# Substitutions in a nanobody against a Clostridium cytoskeletal protein

The target, a polymer-forming cytoskeletal protein from Clostridium sp. (possibly one domain of it): MENKSDMKISGSGSISSGVYNDIKISGSGGILGDVDCNDIKISGSASCKGEIKANNLKVSGSSSFYKDVEVKEFLKIM

The starting nanobody: QVQLQESGGGLVQAGGSLRLSCAASGRTFSLNSMGWFRQAPGKEREFVATVILSNDEKVYADFVKGRFTLSRDNAKNMVYLQMNSLKPEDTAVYYCGAGERIMISRRPKRYDYWGQGTQVTVSS

Predicted structure:
């Protein structure tokens, strides 16, 4: 059993570098460094300044990705 | 394994257009990302545009600003780069790169296969 945390931003906030389970951003958020996670869903606004490794990534809001994004299964940017 | 062949480069005046093509052959079913990079003399290879082949998601470098459009013909294993409103600073050798990972990367080292390049020269 992995000790990974979910991260949820529904107001304003930032996510530090790290290994997470699921990440959900539905407000205004930032990813400040490299993240490795299961699923990432952004339906608000995000600035992603680190490398992202995930199984699935979905973006339906406004986001900027400044470094590499790699997924194992699915990547969708609407 | 996978071979990439670029074509369509040439000499054009500023404001003009060119369409680059990249044909993939070999074990193309293993590819998940393809893209265009460029290299001016004395500089490192620079990201231009990339596409994820499974779902047609595309990402462009900021300097493109809508001037270039990446498109594909899945049946022919072809990727295209339509370049409009060309500027002298777009002068470079343009390379097609391809990778087996599902990714968006600006780093050339993340791509497994490369073509020979096609020269684009934009005169002022």
């Amino acid at each position: 059993m992995e000790n990974k945390s979910d991260m949820k931003i529904s107001g304003s906030g930032s996510i530090s570098s790290g290994v997470y389970n699921d990440i959900k951003i539905s407000g205004s958020g930032g990813i400040l460094g490299d993240v490795d996670c299961n699923d990432i869903k952004i339906s608000g606004s995000a600035s992603c300044k680190g490398e992202i490794k995930a199984n699935n990534l979905k973006v339906s809001g406004s986001s900027s990705f400044y470094k590499d994004v790699e997924v194992k299964e699915f990547l969708k940017i609407m | 394994q996978v071979q990439l062949q670029e074509s369509g480069g040439g000499l054009v005046q500023a404001g003009g257009s060119l369409r680059l093509s990249c044909a993939a052959s070999g074990r193309t079913f293993s590819l998940n990302s393809m893209g265009w990079f460029r290299q001016a003399p004395g500089k490192e290879r620079e990201f231009v545009a990339t596409v994820i082949l499974s779902n047609d998601e595309k990402v462009y470098a900021d300097f493109v600003k809508g001037r270039f459009t990446l498109s594909r013909d899945n049946a022919k294993n072809m990727v295209y780069l339509q370049m409009n409103s060309l500027k002298p600073e777009d002068t470079a050798v343009y390379y097609c790169g391809a990778g087996e990972r599902i990714m968006i990367s600006r780093r050339p080292k993340r791509y497994d296969y490369w073509g020979q390049g096609t020269q684009v020269t934009v005169s002022s």

The site comprised the target's strand residues Phe65, Val69 to Val71 and Phe74 to Ile77, with loop residues Glu51, Tyr66 to Asp68, Lys72 and Glu73. The binder's CDR3 ran alongside Val69 and Val71, pairing backbone to backbone, and its arginines met the acidic Glu51, Asp68 and Glu70. CDR2 lay against Leu75 to Ile77. Numbering is sequential along each chain, not by an antibody scheme.

All structures and binding changes here were computed, not measured in a laboratory. Each trial altered the best design so far, called the template.

## Trial 1: Glu57Thr and Arg107Tyr

According to the structural model, Glu57Thr with Arg107Tyr greatly decreased binding. The binder's Glu57, in CDR2, had formed a salt bridge with the target's Lys76, and its Arg107, in CDR3, with Glu51 and Asp68. Neither neutral replacement could supply such charge pairing, and no reliable complex emerged.

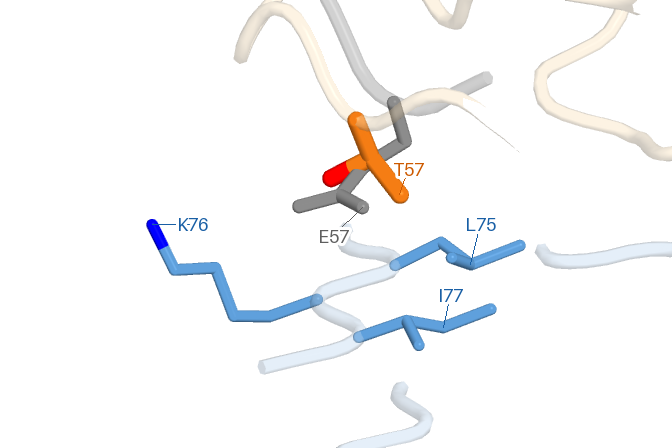
Glu57Thr near Leu75, Lys76 and Ile77, with the old side chain gray, the new one orange and target residues blue. Each close-up shows one of several predicted models, with close polar atoms joined by dashes; the discussion ignores those that don't recur across predictions.

## Trial 2: Ile104Glu

After Ile104Glu, the binder showed a large predicted loss in affinity. Its Ile104 had paired with the backbone of the target's Val69 and rested on Leu75. The variant could not be placed with certainty, plausibly because burying a carboxylate against leucine is costly.

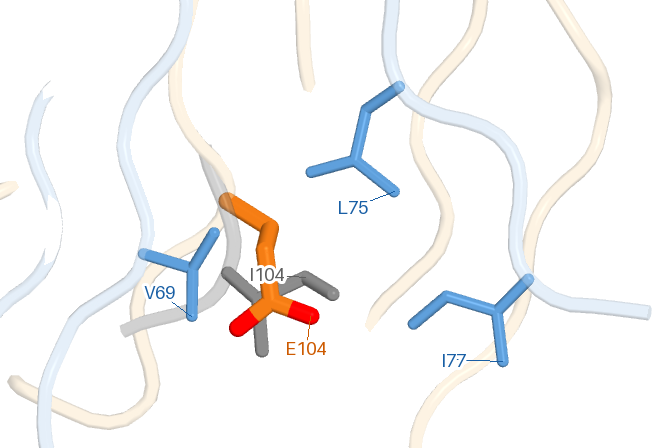
Ile104Glu laid onto the template's pose, near Val69, Leu75 and Ile77.

## Trial 3: Ile102Val and Arg110Lys

The Ile102Val, Arg110Lys variant's computed affinity fell sharply. The binder's Ile102 had lain against the target's Val71, backbones hydrogen-bonded, while Arg110 bridged Asp68 and Glu70. Valine is a carbon shorter, and lysine lacks the broad guanidinium group suited to spanning carboxylates. Either might have unsettled the pose.

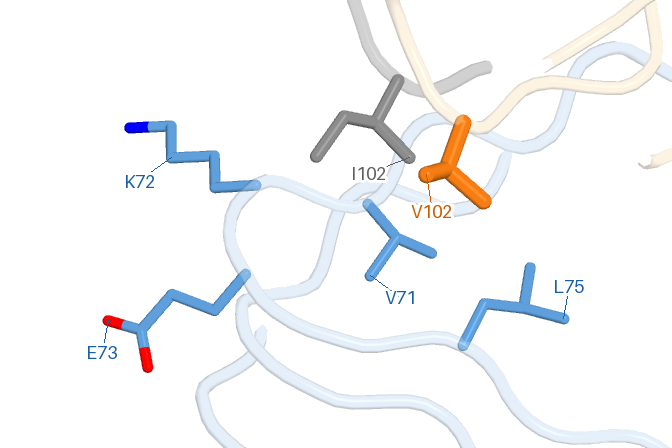
Ile102Val near Val71, Lys72, Glu73 and Leu75.

## Trial 4: Ile104Leu and Ser105Asn

In the model, Ile104Leu with Ser105Asn greatly weakened binding and left the docking uncertain. Leucine preserved hydrophobicity beside the target's Leu75 but lacks the beta-branching that favors strands. Asparagine may have overshot the hydrogen bond that the binder's Ser105 made to Asp68.

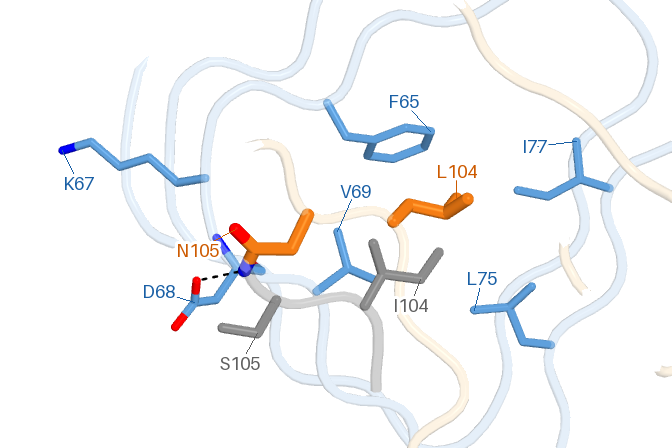
Ile104Leu and Ser105Asn near Asp68, Val69 and Leu75.

## Trial 5: Ser105Thr and Arg107Thr

With Ser105Thr and Arg107Thr, the binder lost predicted affinity relative to the template, and its placement was unreliable. Threonine retained a hydroxyl at 105 but could not replace Arg107's salt bridges to the target's Glu51 and Asp68, making the lost charge the likelier cause.

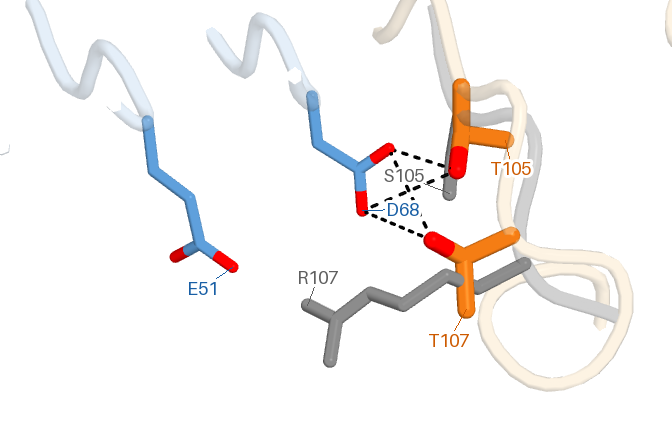
Ser105Thr and Arg107Thr near Glu51 and Asp68.

## Trial 6: Met103Trp

The Met103Trp variant's modelled affinity dropped steeply. The binder's flexible Met103 had leaned on the target's Glu70, amid the paired CDR3 segment. No dependable pose remained, suggesting that a rigid indole fitted poorly there.

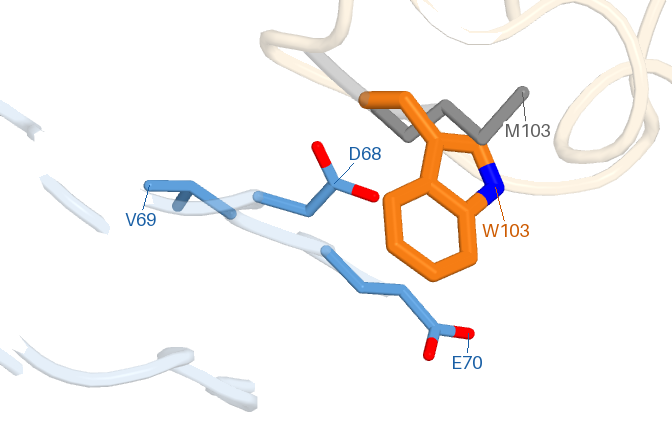
Met103Trp near Asp68, Val69 and Glu70.

## Trial 7: Arg101Pro and Ile102Asn

The model indicated that Arg101Pro with Ile102Asn greatly decreased binding, with no settled arrangement. Proline removed the binder's salt bridge to the target's Glu70 and may have kinked the backbone, while asparagine put a polar group where Ile102 had covered Val71.

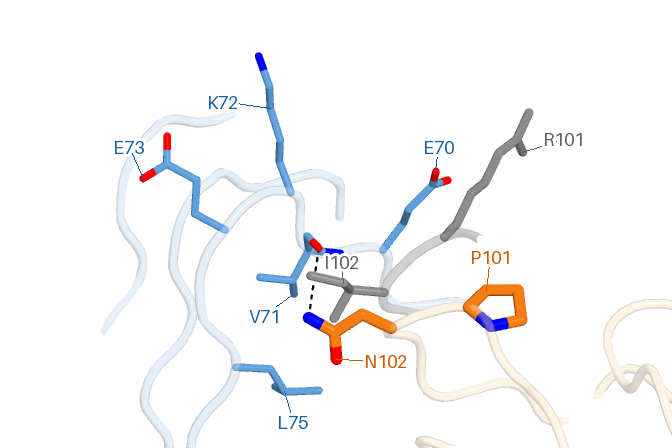
Arg101Pro and Ile102Asn near Glu70, Val71 and Leu75.

## Trial 8: Ile102Trp

After Ile102Trp, the binder was expected to have far lower affinity, and its position was unresolved. Hydrophobicity alone was apparently insufficient beside the target's Val71, where the larger ring may have obstructed backbone pairing.

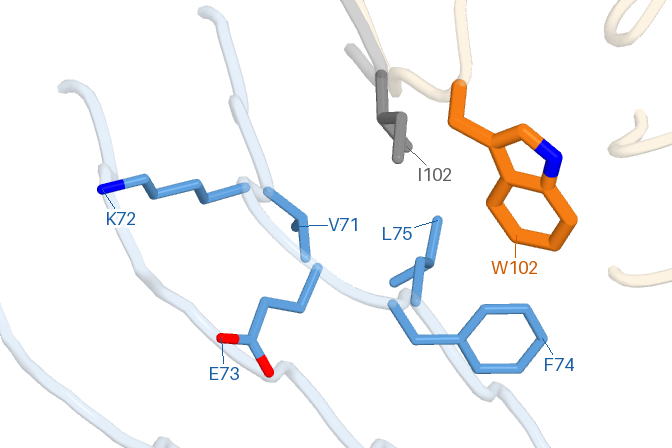
Ile102Trp near Val71, Glu73, Phe74 and Leu75.

## Trial 9: Arg101Tyr and Arg107Asn

The Arg101Tyr, Arg107Asn variant's predicted affinity decreased greatly. These binder arginines had together engaged the target's Glu70, Glu51 and Asp68. No credible complex formed, perhaps because neutral hydrogen-bond donors offered too little to so acidic a surface.

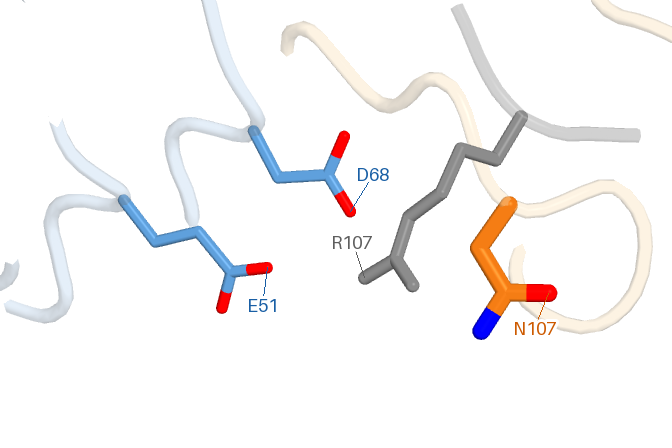
Arg107Asn near Glu51 and Asp68.

## Trial 10: Met103Asn and Ile104Tyr

According to the model, Met103Asn with Ile104Tyr sharply reduced binding and left the pose in doubt. Asparagine offered less nonpolar surface to the target's Glu70, and tyrosine may have crowded Leu75. Their effects could not be separated, and the starting design remained the template.

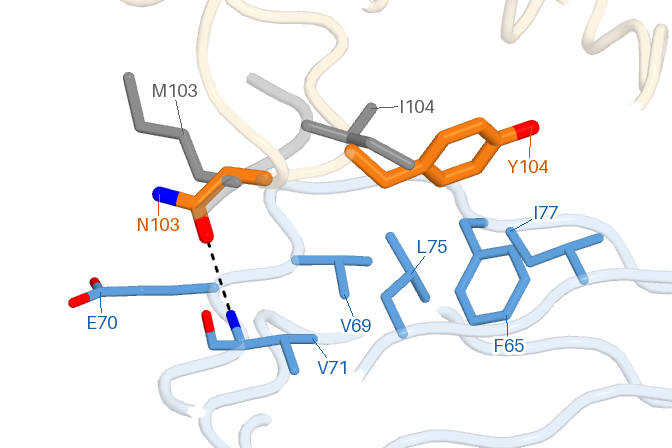
Met103Asn and Ile104Tyr near Val69, Glu70 and Leu75.

## Trial 11: Glu57Gln

After Glu57Gln, the binder showed a predicted gain in affinity over the template. Its Glu57 had touched the target's Lys76 and Ile77, forming a salt bridge with the lysine. Gln57 gave up that bridge, stayed against Ile77 and hydrogen-bonded to its backbone.

Glutamine has glutamate's reach, but its amide can donate hydrogen bonds as well as accept them. The backbone bond was plausibly worth more than the charge pair, and shedding a negative charge may also have suited this acidic site. This variant became the template.

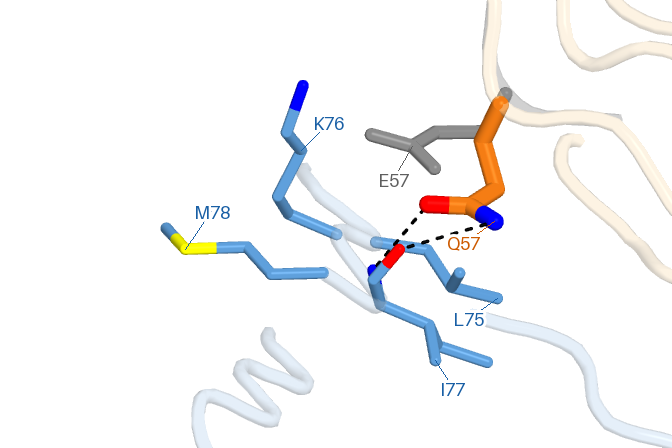
Glu57Gln near Leu75, Lys76, Ile77 and Met78.

## Trial 12: Arg107Gly

The Arg107Gly variant's computed affinity fell far below the new template's, with no trustworthy docking. Glycine removed the binder side chain that had reached the target's Glu51 and Asp68. The lost salt bridges probably mattered, although added loop flexibility could have contributed.

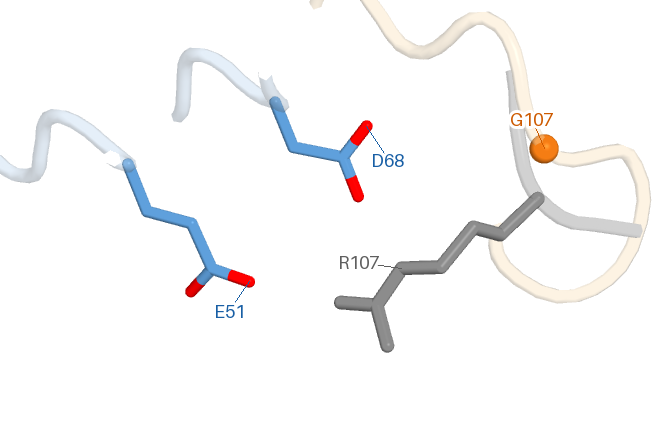
Arg107Gly near Glu51 and Asp68.

## Trial 13: Arg101Asn

In the structural model, Arg101Asn greatly decreased binding. The binder's Arg101 had both lain along the target's Glu70 and paired with its charge. Short, neutral asparagine presumably did neither well, and the complex became ill-defined.

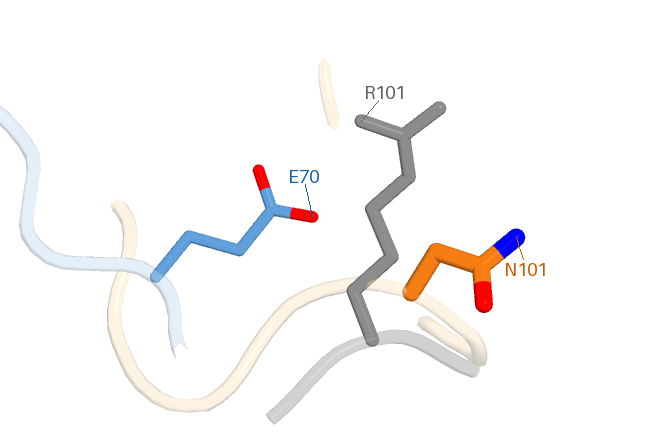
Arg101Asn laid onto the template's pose, near Glu70.

## Trial 14: Arg101Tyr

With Arg101Tyr alone, the binder showed a large expected loss in affinity and could not be positioned reliably. Tyrosine offered bulk and a hydroxyl to the target's Glu70, so charge seemed the missing ingredient.

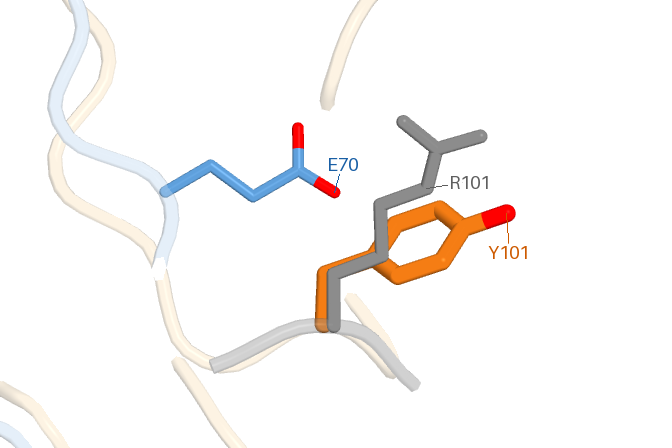
Arg101Tyr near Glu70.

## Trial 15: Ile102Val and Arg110Tyr

The Ile102Val, Arg110Tyr variant's predicted affinity declined steeply, its pose uncertain. In this template the binder's Ile102 touched the target's Glu73 as well as Val71. Valine shortened that side chain, while tyrosine removed the charge facing Asp68 and Glu70. As in trial 3, either could have been responsible.

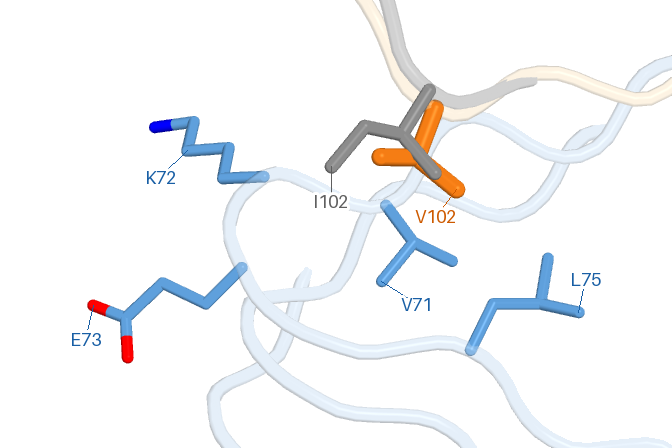
Ile102Val near Val71, Lys72, Glu73 and Leu75.

## Trial 16: Arg107Tyr

According to the model, Arg107Tyr alone greatly weakened binding, leaving no convincing complex. Like glycine, tyrosine could not form salt bridges with the target's Glu51 and Asp68. This substitution might therefore have sufficed to explain trial 1.

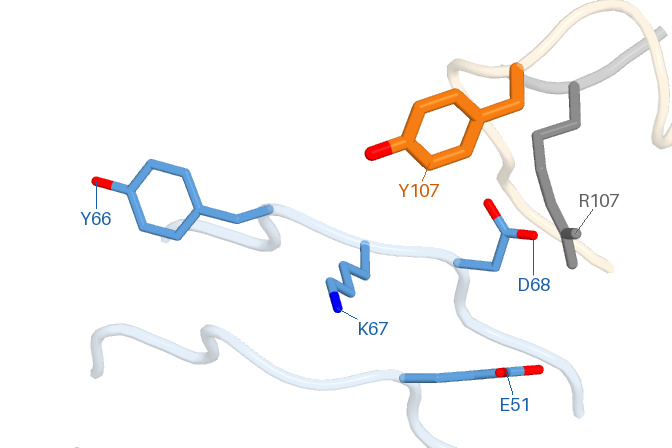
Arg107Tyr near Glu51, Tyr66, Lys67 and Asp68.

## Trial 17: Ser105Asn and Arg106Lys

After Ser105Asn and Arg106Lys, the binder lost much predicted affinity and had no well-defined placement. Its Arg106 had hydrogen-bonded to the backbone of the target's Phe65, and Ser105 to Asp68. Both replacements can donate hydrogen bonds, so altered geometry may have been the difficulty.

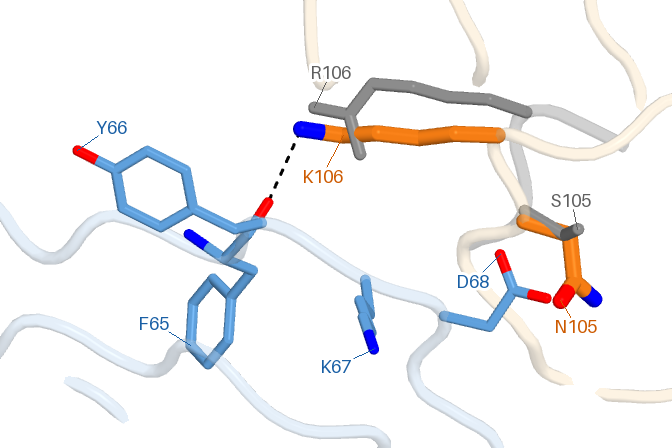
Ser105Asn and Arg106Lys near Phe65, Tyr66 and Asp68.

## Trial 18: Arg101Asp and Met103Phe

The Arg101Asp, Met103Phe variant's modelled affinity decreased greatly, and the docking was doubtful. Both binder positions had contacted the target's Glu70. Aspartate probably turned attraction into repulsion, while phenylalanine may have shared tryptophan's awkward bulk.

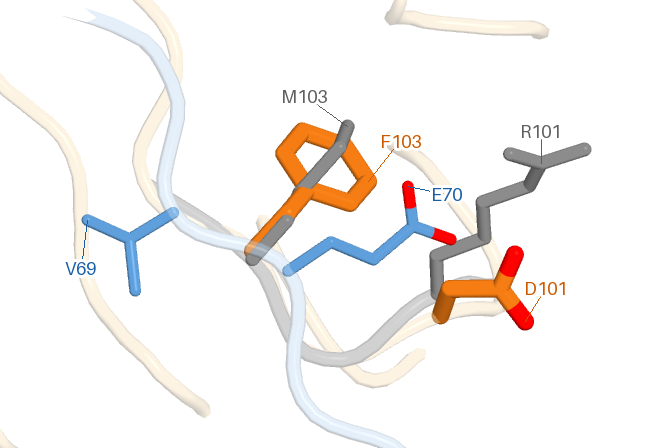
Arg101Asp and Met103Phe near Val69 and Glu70.

## Trial 19: Met103Ile and Ser105Thr

According to the structural model, Met103Ile with Ser105Thr greatly increased binding. The binder's Ile103 rested on the target's Glu70, as methionine had. Thr105 kept the hydrogen bond to Asp68, though not serine's packing against it. The neighboring Arg106 newly touched Tyr66 and hydrogen-bonded to its backbone.

Both new residues are beta-branched and favor an extended backbone, so they may have steadied CDR3 along the target strand. Neither was tested alone, so the credit belonged to the pair, and both were kept. Ser105Thr had also appeared in trial 5, where losing Arg107 may have masked any benefit.

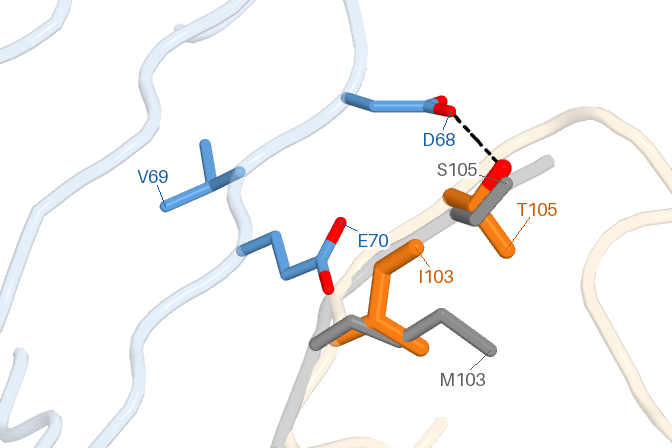
Met103Ile and Ser105Thr near Asp68, Val69 and Glu70.

## The final design

The best design carried Glu57Gln, Met103Ile and Ser105Thr. It was predicted to bind far better than the start, through a confidently modelled interface.

Its sequence: QVQLQESGGGLVQAGGSLRLSCAASGRTFSLNSMGWFRQAPGKEREFVATVILSNDQKVYADFVKGRFTLSRDNAKNMVYLQMNSLKPEDTAVYYCGAGERIIITRRPKRYDYWGQGTQVTVSS

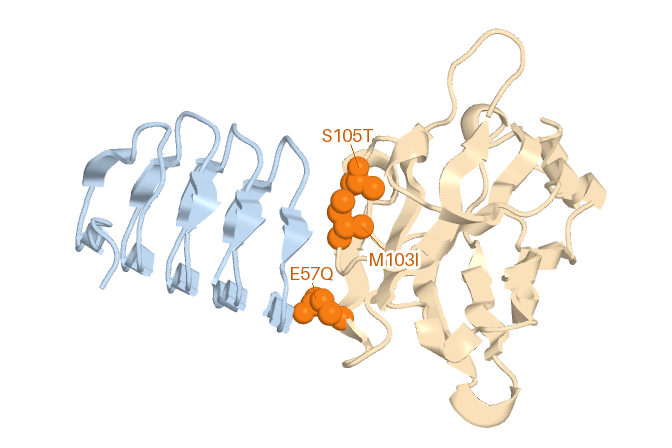
The final complex, with the target pale blue, the binder pale orange and side chains differing from the start as orange spheres.

## What this target wants from a binder

The predictions favored a strand-like CDR3, with isoleucines at binder positions 102 and 104 pairing with the target's Val71 and Val69 and covering Val71 and Leu75. Beta-branched Ile103 and Thr105 together suited Glu70 and Asp68.

They also favored arginines at 101, facing Glu70, and 107, facing Glu51 and Asp68. Arg110 bridged Asp68 and Glu70, and Arg106 held the backbone of Phe65 and Tyr66, although neither was changed alone. In CDR2, glutamine at 57 was preferred to glutamate, bonding to the Ile77 backbone, while the untested Asn55 bonded to that of Leu75.

The clearest things to avoid, by these predictions, were losing the positive charge at 101 or 107, tryptophan at 102 or 103, and glutamate at 104. Even pairs of conservative substitutions could fare badly, suggesting that side-chain shape mattered alongside chemical class.